How does a small antibody domain hold on to a helical surface where oily side chains sit among charged ones? Covering leucines, isoleucines and aromatic rings is favorable, but stripping water from a neighboring glutamate or arginine has a price unless the binder offers a polar partner. That is the problem posed by our target, a Mor transcription activator domain-containing protein from Enterococcus. Every structure and outcome here is a computed prediction, and none has been measured.

Here is the target: MAYQNAFELLPEEIVKEIQKYVNSTILYIPKRSTERLPWGSKTASKELLRQRNQQIYQEYQLGKSTRELAGSYYMDIKSIQRIIRTIKKQC

And here is our starting binder, a nanobody: QVQLVESGGGLVQAGGSLRLSCAASGSGGIVLLIGWYRQAPGKQRELVAAILLGGQTFYGDFVKGRFTISRGNAKNTVYLQMNSLSVEDTAVYYCAALVLDEDGMENMYWGQGTQVTVSS

Predicted structure:
Amino acid sequence: MAYQNAFELLPEEIVKEIQKYVNSTILYIPKRSTERLPWGSKTASKELLRQRNQQIYQEYQLGKSTRELAGSYYMDIKSIQRIIRTIKKQC
Amino acid sequence: QVQLVESGGGLVQAGGSLRLSCAASGSGGIVLLIGWYRQAPGKQRELVAAILLGGQTFYGDFVKGRFTISRGNAKNTVYLQMNSLSVEDTAVYYCAALVLDEDGMENMYWGQGTQVTVSS
């Protein structure tokens, strides 16, 4: 297994900033530190990925190439293409 | 899931500059943080610099304004510009990424490391 508790490698200040950004910018479920879903929960992670994939598709429809999207999201081109193909099937 | 490919290490004289590059790609996780750690012989691996999701940057205390982390125009590349290097900066520098997967697991991925040697 890769590091499941990667927070041991990060200063606590950085962990807090990641949690704030994830809660306030990407998640549809806005939370305070005491009421949010635990960071790393399967439900929260699936929602973050769904939102990320929808954003990729919207940017694609606005004219960004799969190469540009791969760079922006730190992903290989095949993964971007798979996301776009999957969302097209759902439409 | 994330591949990290470093370059730019080498030998440099004290007071000099060096620019490290890290190319990142992967298959599906969300990159929450990408940056650089270093490890000198006999010391623990320590954070040098990081860019968080959303663009905020952090630096280790020892950096003291000498290093700058940035993303390249292509956005899949992260640079560490290191200025005013001293012998104490000699270490293996690792590109690292914290990635959130679909199962809610946070994993740290590491490059192979690149040696930076600062001579007096």

Residues are numbered sequentially along each chain, with no antibody numbering scheme. Each step makes one or two substitutions in the best design so far, which we call the template, and is judged against it.

We begin in the binder's CDR2 loop, where swapping in G54L is predicted to leave a far weaker binder. Gly54 only grazes the target's Tyr21, and with leucine there the complex has no reliable structure. Glycine fits tight spaces and backbone angles that other residues resist, so the loop may need one of those properties. The template stays.

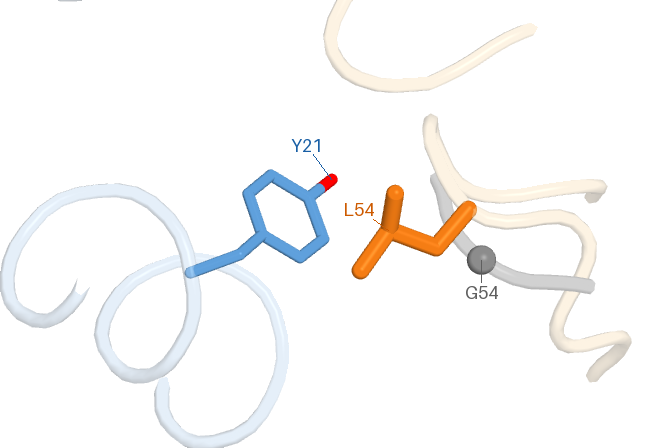
G54L beside the target's Tyr21, with the old side chain in gray, the new one in orange and the target in blue. Throughout, dashed lines are the polar contacts of just the one model drawn; the text goes by what most predictions agree on, which may be fewer bonds.

With I30T, in CDR1, computed binding comes out far weaker than for the template. Ile30 nestles against Leu48 and Leu49 on a target helix, whereas the threonine variant cannot be placed with confidence. Threonine keeps the branched shape but is shorter and carries a hydroxyl, probably a poor match for those leucines. We keep isoleucine.

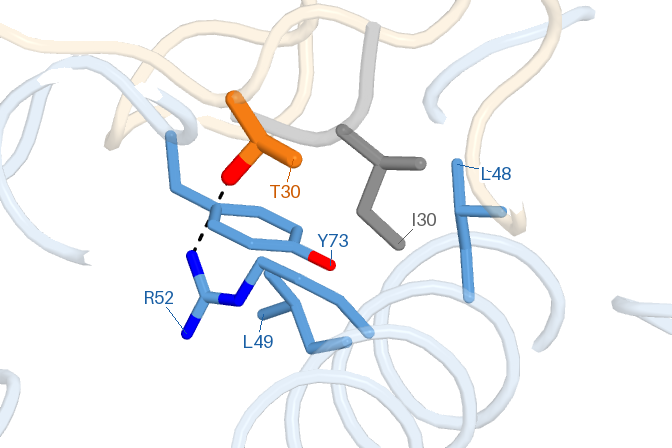
I30T with the target's Leu48, Leu49, Arg52 and Tyr73.

Next door we make V31D, and the binder is now expected to bind less readily. Val31 lies against the target's Tyr74, as do the binder's Ala24, Ile34 and Arg71. The variant gives no dependable structure to inspect, but burying a carboxylate in that cluster would plausibly be costly. Valine remains.

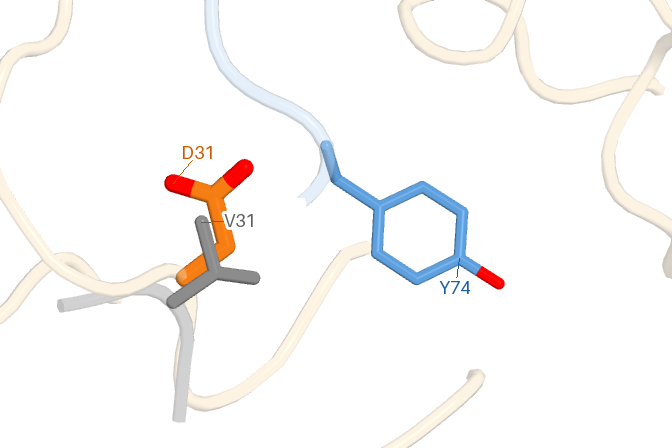
V31D next to the target's Tyr74.

For N107M, in CDR3, the forecast is little or no change in affinity. Asn107 brushes the target's Tyr3, and methionine brushes Ala2 instead. Elsewhere, the binder's Glu102 gains contact with the target's Leu49, while its Asp103 loses a salt bridge to Lys42 and its Met108 leaves Leu10. These shifts seem either to cancel or to matter little, and the template is unchanged.

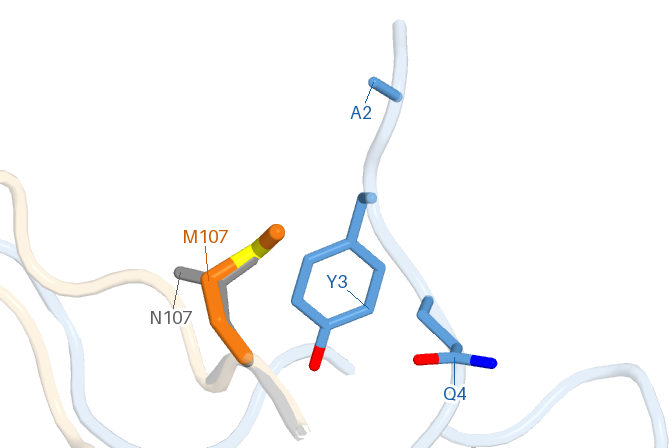
N107M near the target's Ala2, Tyr3 and Gln4.

Now L53P, in CDR2: predicted binding improves over the template. Proline rests on the target's Tyr21 just as leucine does, so the local contact does not explain the gain. Farther off, the binder's Leu33 reaches the target's Leu10, its Leu100 reaches Leu48, and its Glu102 forms a salt bridge with Arg82. In exchange, its Leu52 leaves Ile14 and its Asp103 lets go of Lys42. Proline restricts the backbone and may seat the binder a little differently. We carry L53P forward.

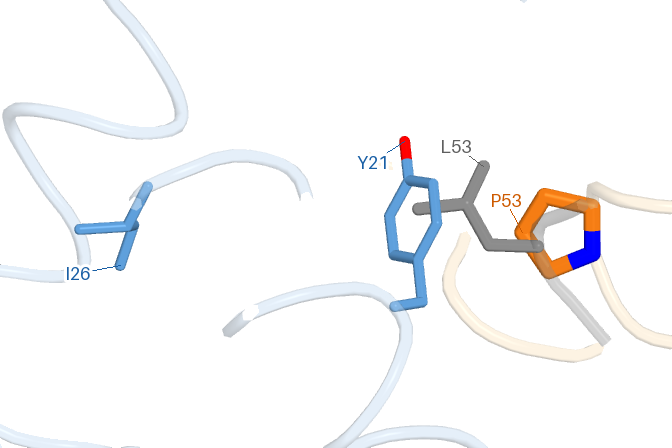
L53P with the target's Tyr21 and Ile26.

Swapping in I30Y is expected to make a much weaker binder. In this template, Ile30 fits against the target's Leu48, Leu49 and Arg52, and with tyrosine no convincing complex forms in the prediction. Since the smaller threonine also fares badly, the site seems to select for shape as well as for a nonpolar surface. We set tyrosine aside.

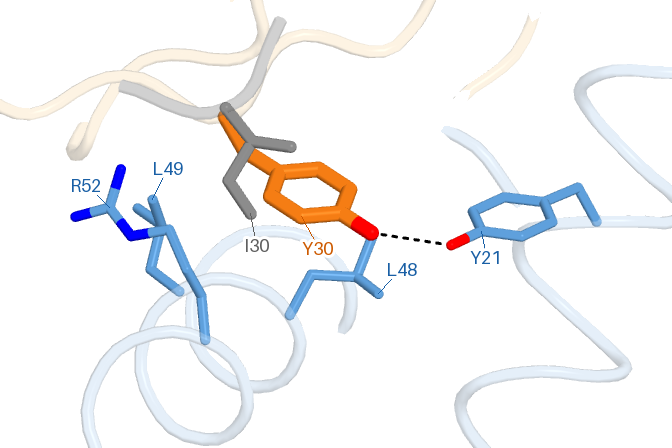
I30Y among the target's Tyr21, Leu48, Leu49 and Arg52.

With G26L and I30N together, modelled binding comes out far weaker. The backbone of the binder's Gly26 hydrogen-bonds to the target's backbone at Tyr74 and Asp76, and the variant has no trustworthy placement. Leucine could disturb that close approach, while asparagine brings a polar amide to the target's Leu48 and Leu49. We cannot divide the blame, and we keep neither.

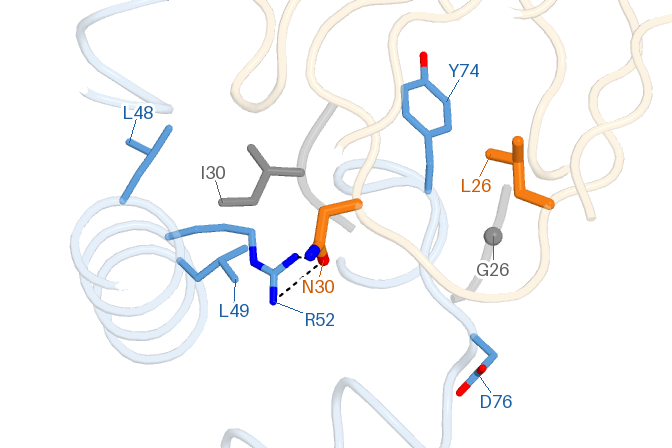
G26L and I30N with the target's Leu48, Leu49, Arg52, Tyr74 and Asp76.

Give CDR2 the substitution L52K, and the binder is predicted to bind far less readily. Leu52 lies against the target's Glu17 and Ile18. You might imagine lysine pairing with that glutamate, but no credible bound structure emerges. Perhaps the position is too sheltered from water for a charge, even with an opposite charge nearby. Leucine stays.

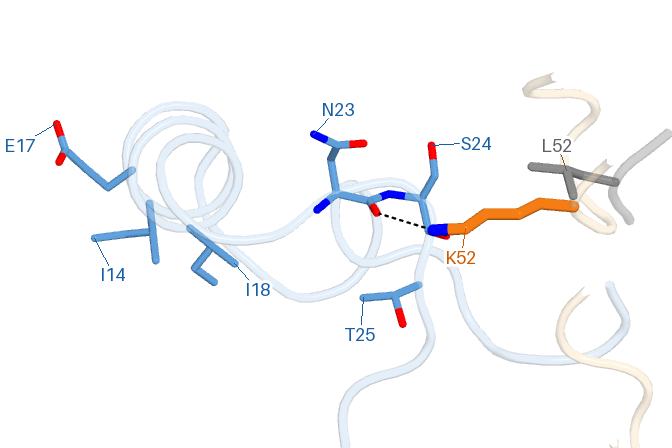
L52K with target residues including Ile14, Glu17 and Ile18.

For G28A, in CDR1, the prediction is a large loss of affinity. Gly28 uses its backbone to hydrogen-bond with the target's Arg52, and adding a single methyl group leaves the binder's position uncertain. The likely reason is that this glycine-rich stretch needs either the space or the backbone freedom. We retain glycine.

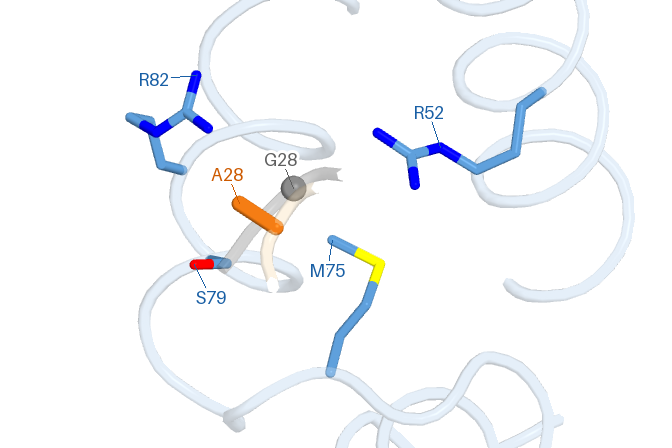
G28A with the target's Arg52, Met75, Ser79 and Arg82.

Now I30P with E102I: computed binding deteriorates sharply against the template. Glu102, in CDR3, has a salt bridge to the target's Arg82 and a backbone hydrogen bond to Lys46. Isoleucine cannot make that bridge, and proline may distort CDR1 where Ile30 meets the target's leucines. With no reliable complex and two simultaneous changes, either could be responsible. Both are dropped.

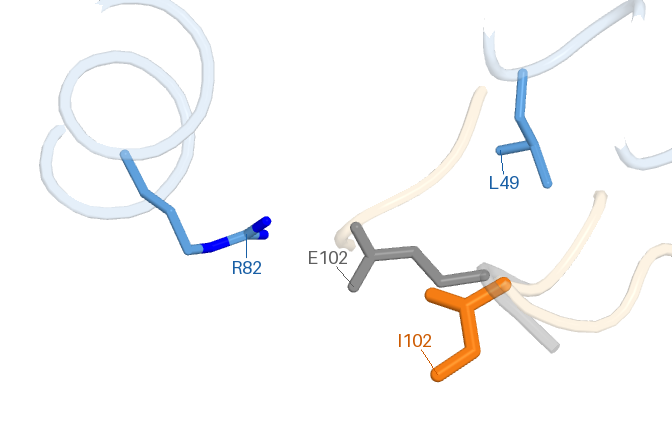
E102I near the target's Leu49 and Arg82, with the variant superimposed on the template's bound position.

Swapping in E106Y, in CDR3, is predicted to give a stronger binder. Glu106 leans on the target's Phe7, which puts an acidic side chain against a nonpolar ring. Tyrosine keeps that contact and also reaches the target's Trp39. An aromatic side chain presumably suits these aromatic neighbors and costs less to take out of water. E106Y joins the template.

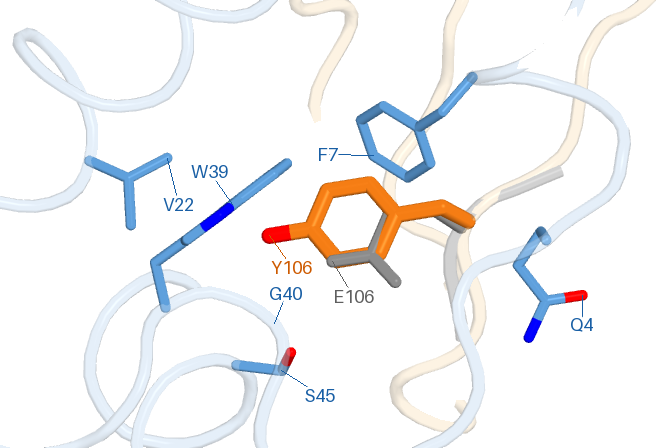
E106Y with target residues including Phe7 and Trp39.

With F58N in CDR2 and M108I in CDR3, predicted binding comes out weaker. Phe58 spreads over the target's Glu13, Ile14 and Glu17, while asparagine meets only Ile14. Met108 touches the target's Ala6 and Leu10, while isoleucine meets only Ala6. The binder's Ser27 also loses its backbone hydrogen bonds to the target's Ser79 and Arg82. Thinner coverage is a reasonable explanation, though neither substitution is tested alone, and we keep neither.

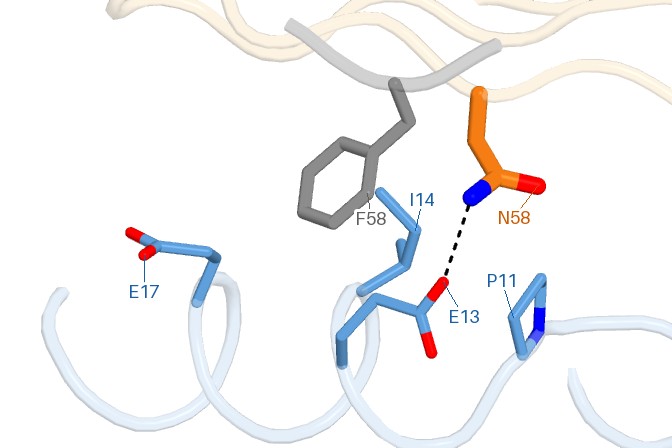
F58N with the target's Pro11, Glu13, Ile14 and Glu17.

We make L52Y, and the binder is now expected to bind less readily. Leu52 currently touches the target's Glu17, and tyrosine adds Ile14. But the binder's Leu33 shifts from the target's Leu10 to Ile14, its Gln56 leaves Glu17, and its Ser27 loses the bond to Ser79. The larger ring seems to gain its contact by unsettling others, so leucine stays.

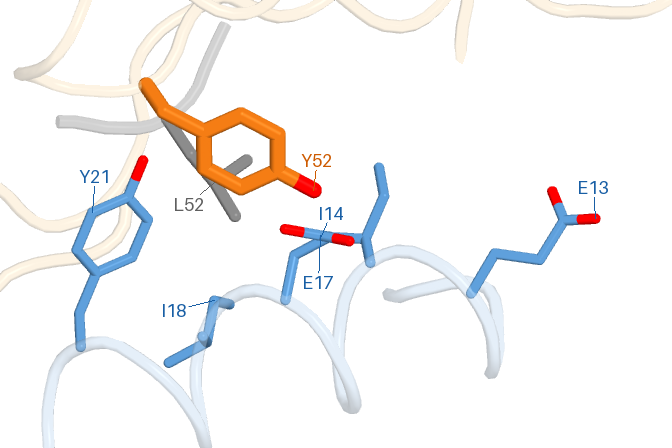
L52Y with the target's Glu13, Ile14, Glu17, Ile18 and Tyr21.

For N107W, the forecast is a large drop in affinity. Asn107 now skims the target's Ala6, whereas tryptophan settles on Ala2. Along CDR3, Leu100 loses the target's Leu48, and Glu102 gives up its salt bridge to Arg82 while gaining a backbone bond to Ser45. Methionine is tolerated here on the starting template, so the trouble may be a bulky, rigid ring displacing the loop. We keep asparagine.

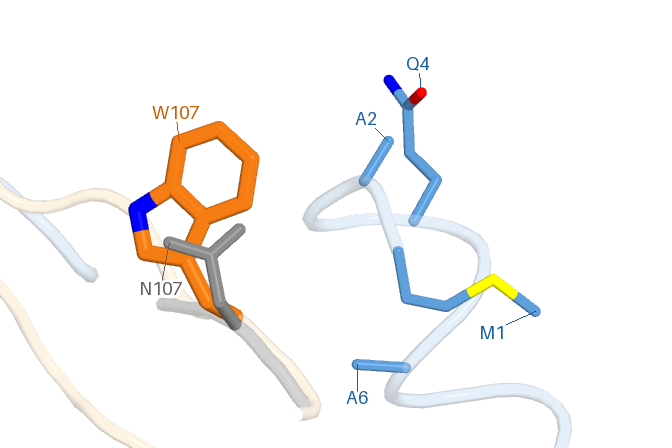
N107W near the target's Met1, Ala2, Gln4 and Ala6.

Now L100K, also in CDR3: modelled binding falls far below the template's. Leu100 sits against the target's Ser45 and Leu48, and the lysine variant finds no well-defined placement. A positive charge probably fits poorly against a leucine-rich helix that already carries Lys46. Leucine remains.

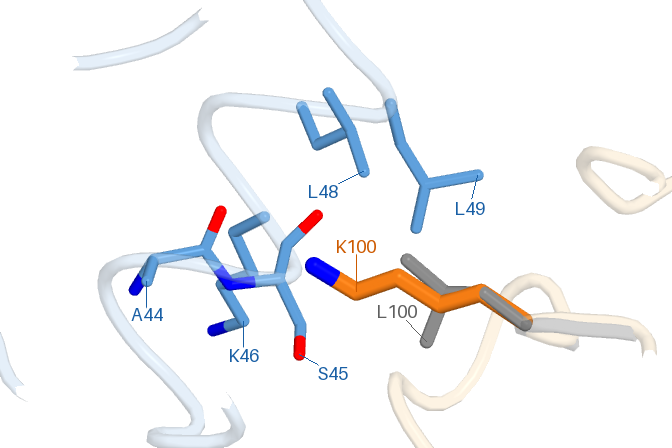
L100K near the target's Ser45, Lys46, Leu48 and Leu49, with the variant superimposed on the template's bound position.

Swapping in F58W and D101N together is predicted to leave a stronger binder. Like phenylalanine, Trp58 covers the target's Glu13 and Ile14, but it trades Glu17 for Pro11 and adds a hydrogen bond to Glu13. In CDR3, residue 101 scarcely meets the target's Leu49 either way. The binder's Leu52 regains the target's Ile14, and its Gln56 leaves Glu17. Tryptophan's broad ring and hydrogen-bond donor offer an appealing explanation, but removing the aspartate's charge may also count. Both substitutions enter the template.

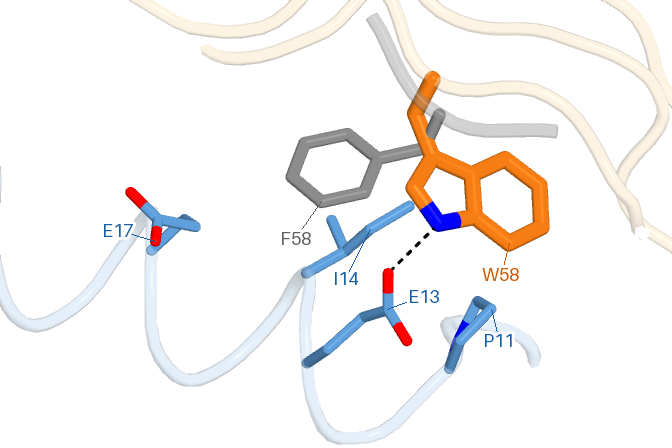
F58W with the target's Pro11, Glu13, Ile14 and Glu17.

With P53I, computed binding comes out about equal to the template's. Isoleucine rests on the target's Tyr21 as proline does, and the binder's Leu52 slides from the target's Ile14 to Glu17. So the proline ring itself seems dispensable. Proline and the beta-branched isoleucine both restrict the backbone more than leucine, which may be what matters. We stay with proline.

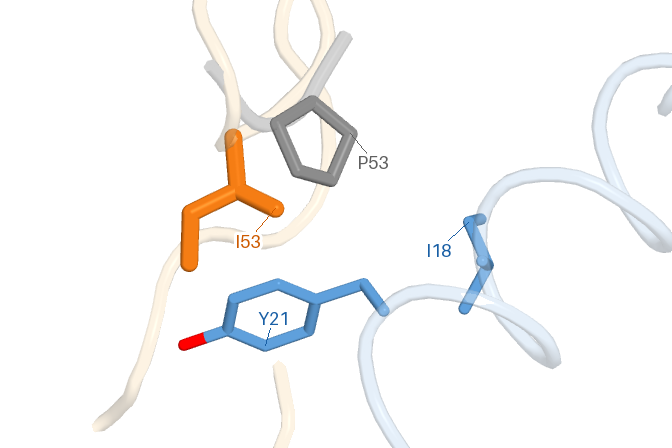
P53I beside the target's Ile18 and Tyr21.

Give CDR1 the substitution L32F, and the binder is predicted to bind less readily. Leu32 lies on the target's Tyr21, whereas phenylalanine meets Ile18 and Val22. The binder's Leu98 loses the target's Phe7, although its Leu52 picks up Glu17. The ring has suitably nonpolar neighbors, so its size is the likelier problem. We keep leucine.

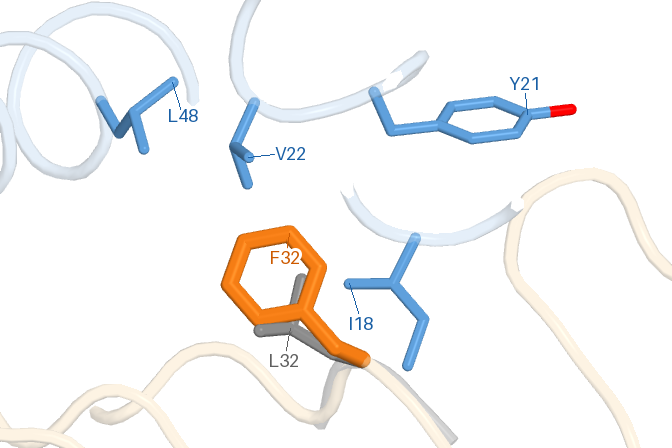
L32F among the target's Ile18, Tyr21, Val22 and Leu48.

For L33I, the prediction is essentially unchanged affinity. Leu33 touches the target's Leu10 and Ile18. Isoleucine keeps both and adds Ile14, and the binder's Leu52 again picks up the target's Glu17. Either isomer apparently covers this oily patch well enough, and the template stands.

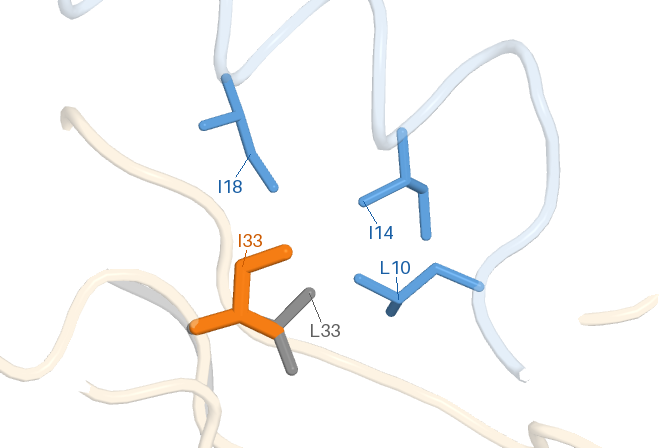
L33I with the target's Leu10, Ile14 and Ile18.

The best design of the series therefore carries L53P, F58W, D101N and E106Y. It is predicted to bind far better than the start, with a confidently modelled interface.

Its sequence is: QVQLVESGGGLVQAGGSLRLSCAASGSGGIVLLIGWYRQAPGKQRELVAAILPGGQTWYGDFVKGRFTISRGNAKNTVYLQMNSLSVEDTAVYYCAALVLNEDGMYNMYWGQGTQVTVSS

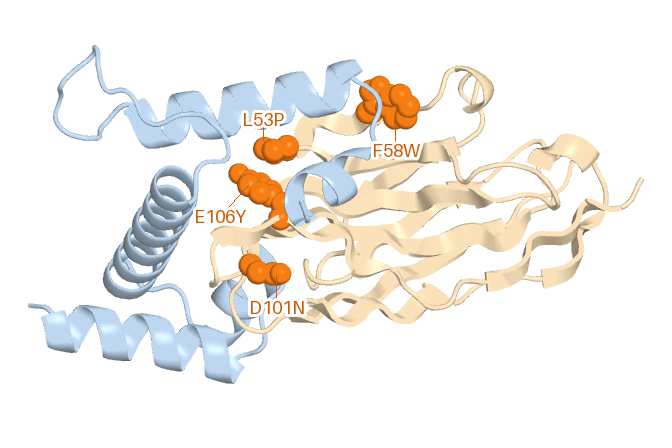
The whole final complex, with the target in pale blue, the binder in pale orange and the side chains that differ from the start as orange spheres.

So what does this target want from a binder? The predictions favor a CDR1 whose backbone, from Gly26 to Gly29, can hydrogen-bond to the target's Arg52, Tyr74, Asp76, Ser79 and Arg82. They favor aliphatic side chains of moderate size at the center: the binder's Ile30 and Leu100 against the helix bearing Leu48, its Val31 against Tyr74, its Leu32 against Tyr21 and its Leu52 against Ile14. Binder position 33 accepts leucine or isoleucine, and position 53 proline or isoleucine. The framework takes part too, with Arg71 on the target's Tyr74, and Tyr37 and Trp110 on its Leu9, though no step tests those contacts.

Aromatic rings are favored in particular places. The binder's Tyr106 lies against the target's Tyr3 and Phe7 in the final complex, and its Trp58, tested only alongside Asn101, lies over Pro11, Glu13 and Ile14. The salt bridge from its Glu102 to the target's Arg82 also looks worth keeping, although no variant isolates it.

What the predictions disfavor in the binder is replacing the glycines at 28 and 54, putting charge at 31, 52 or 100, placing large rings at 32, 52 or 107, and every tested departure from isoleucine at 30.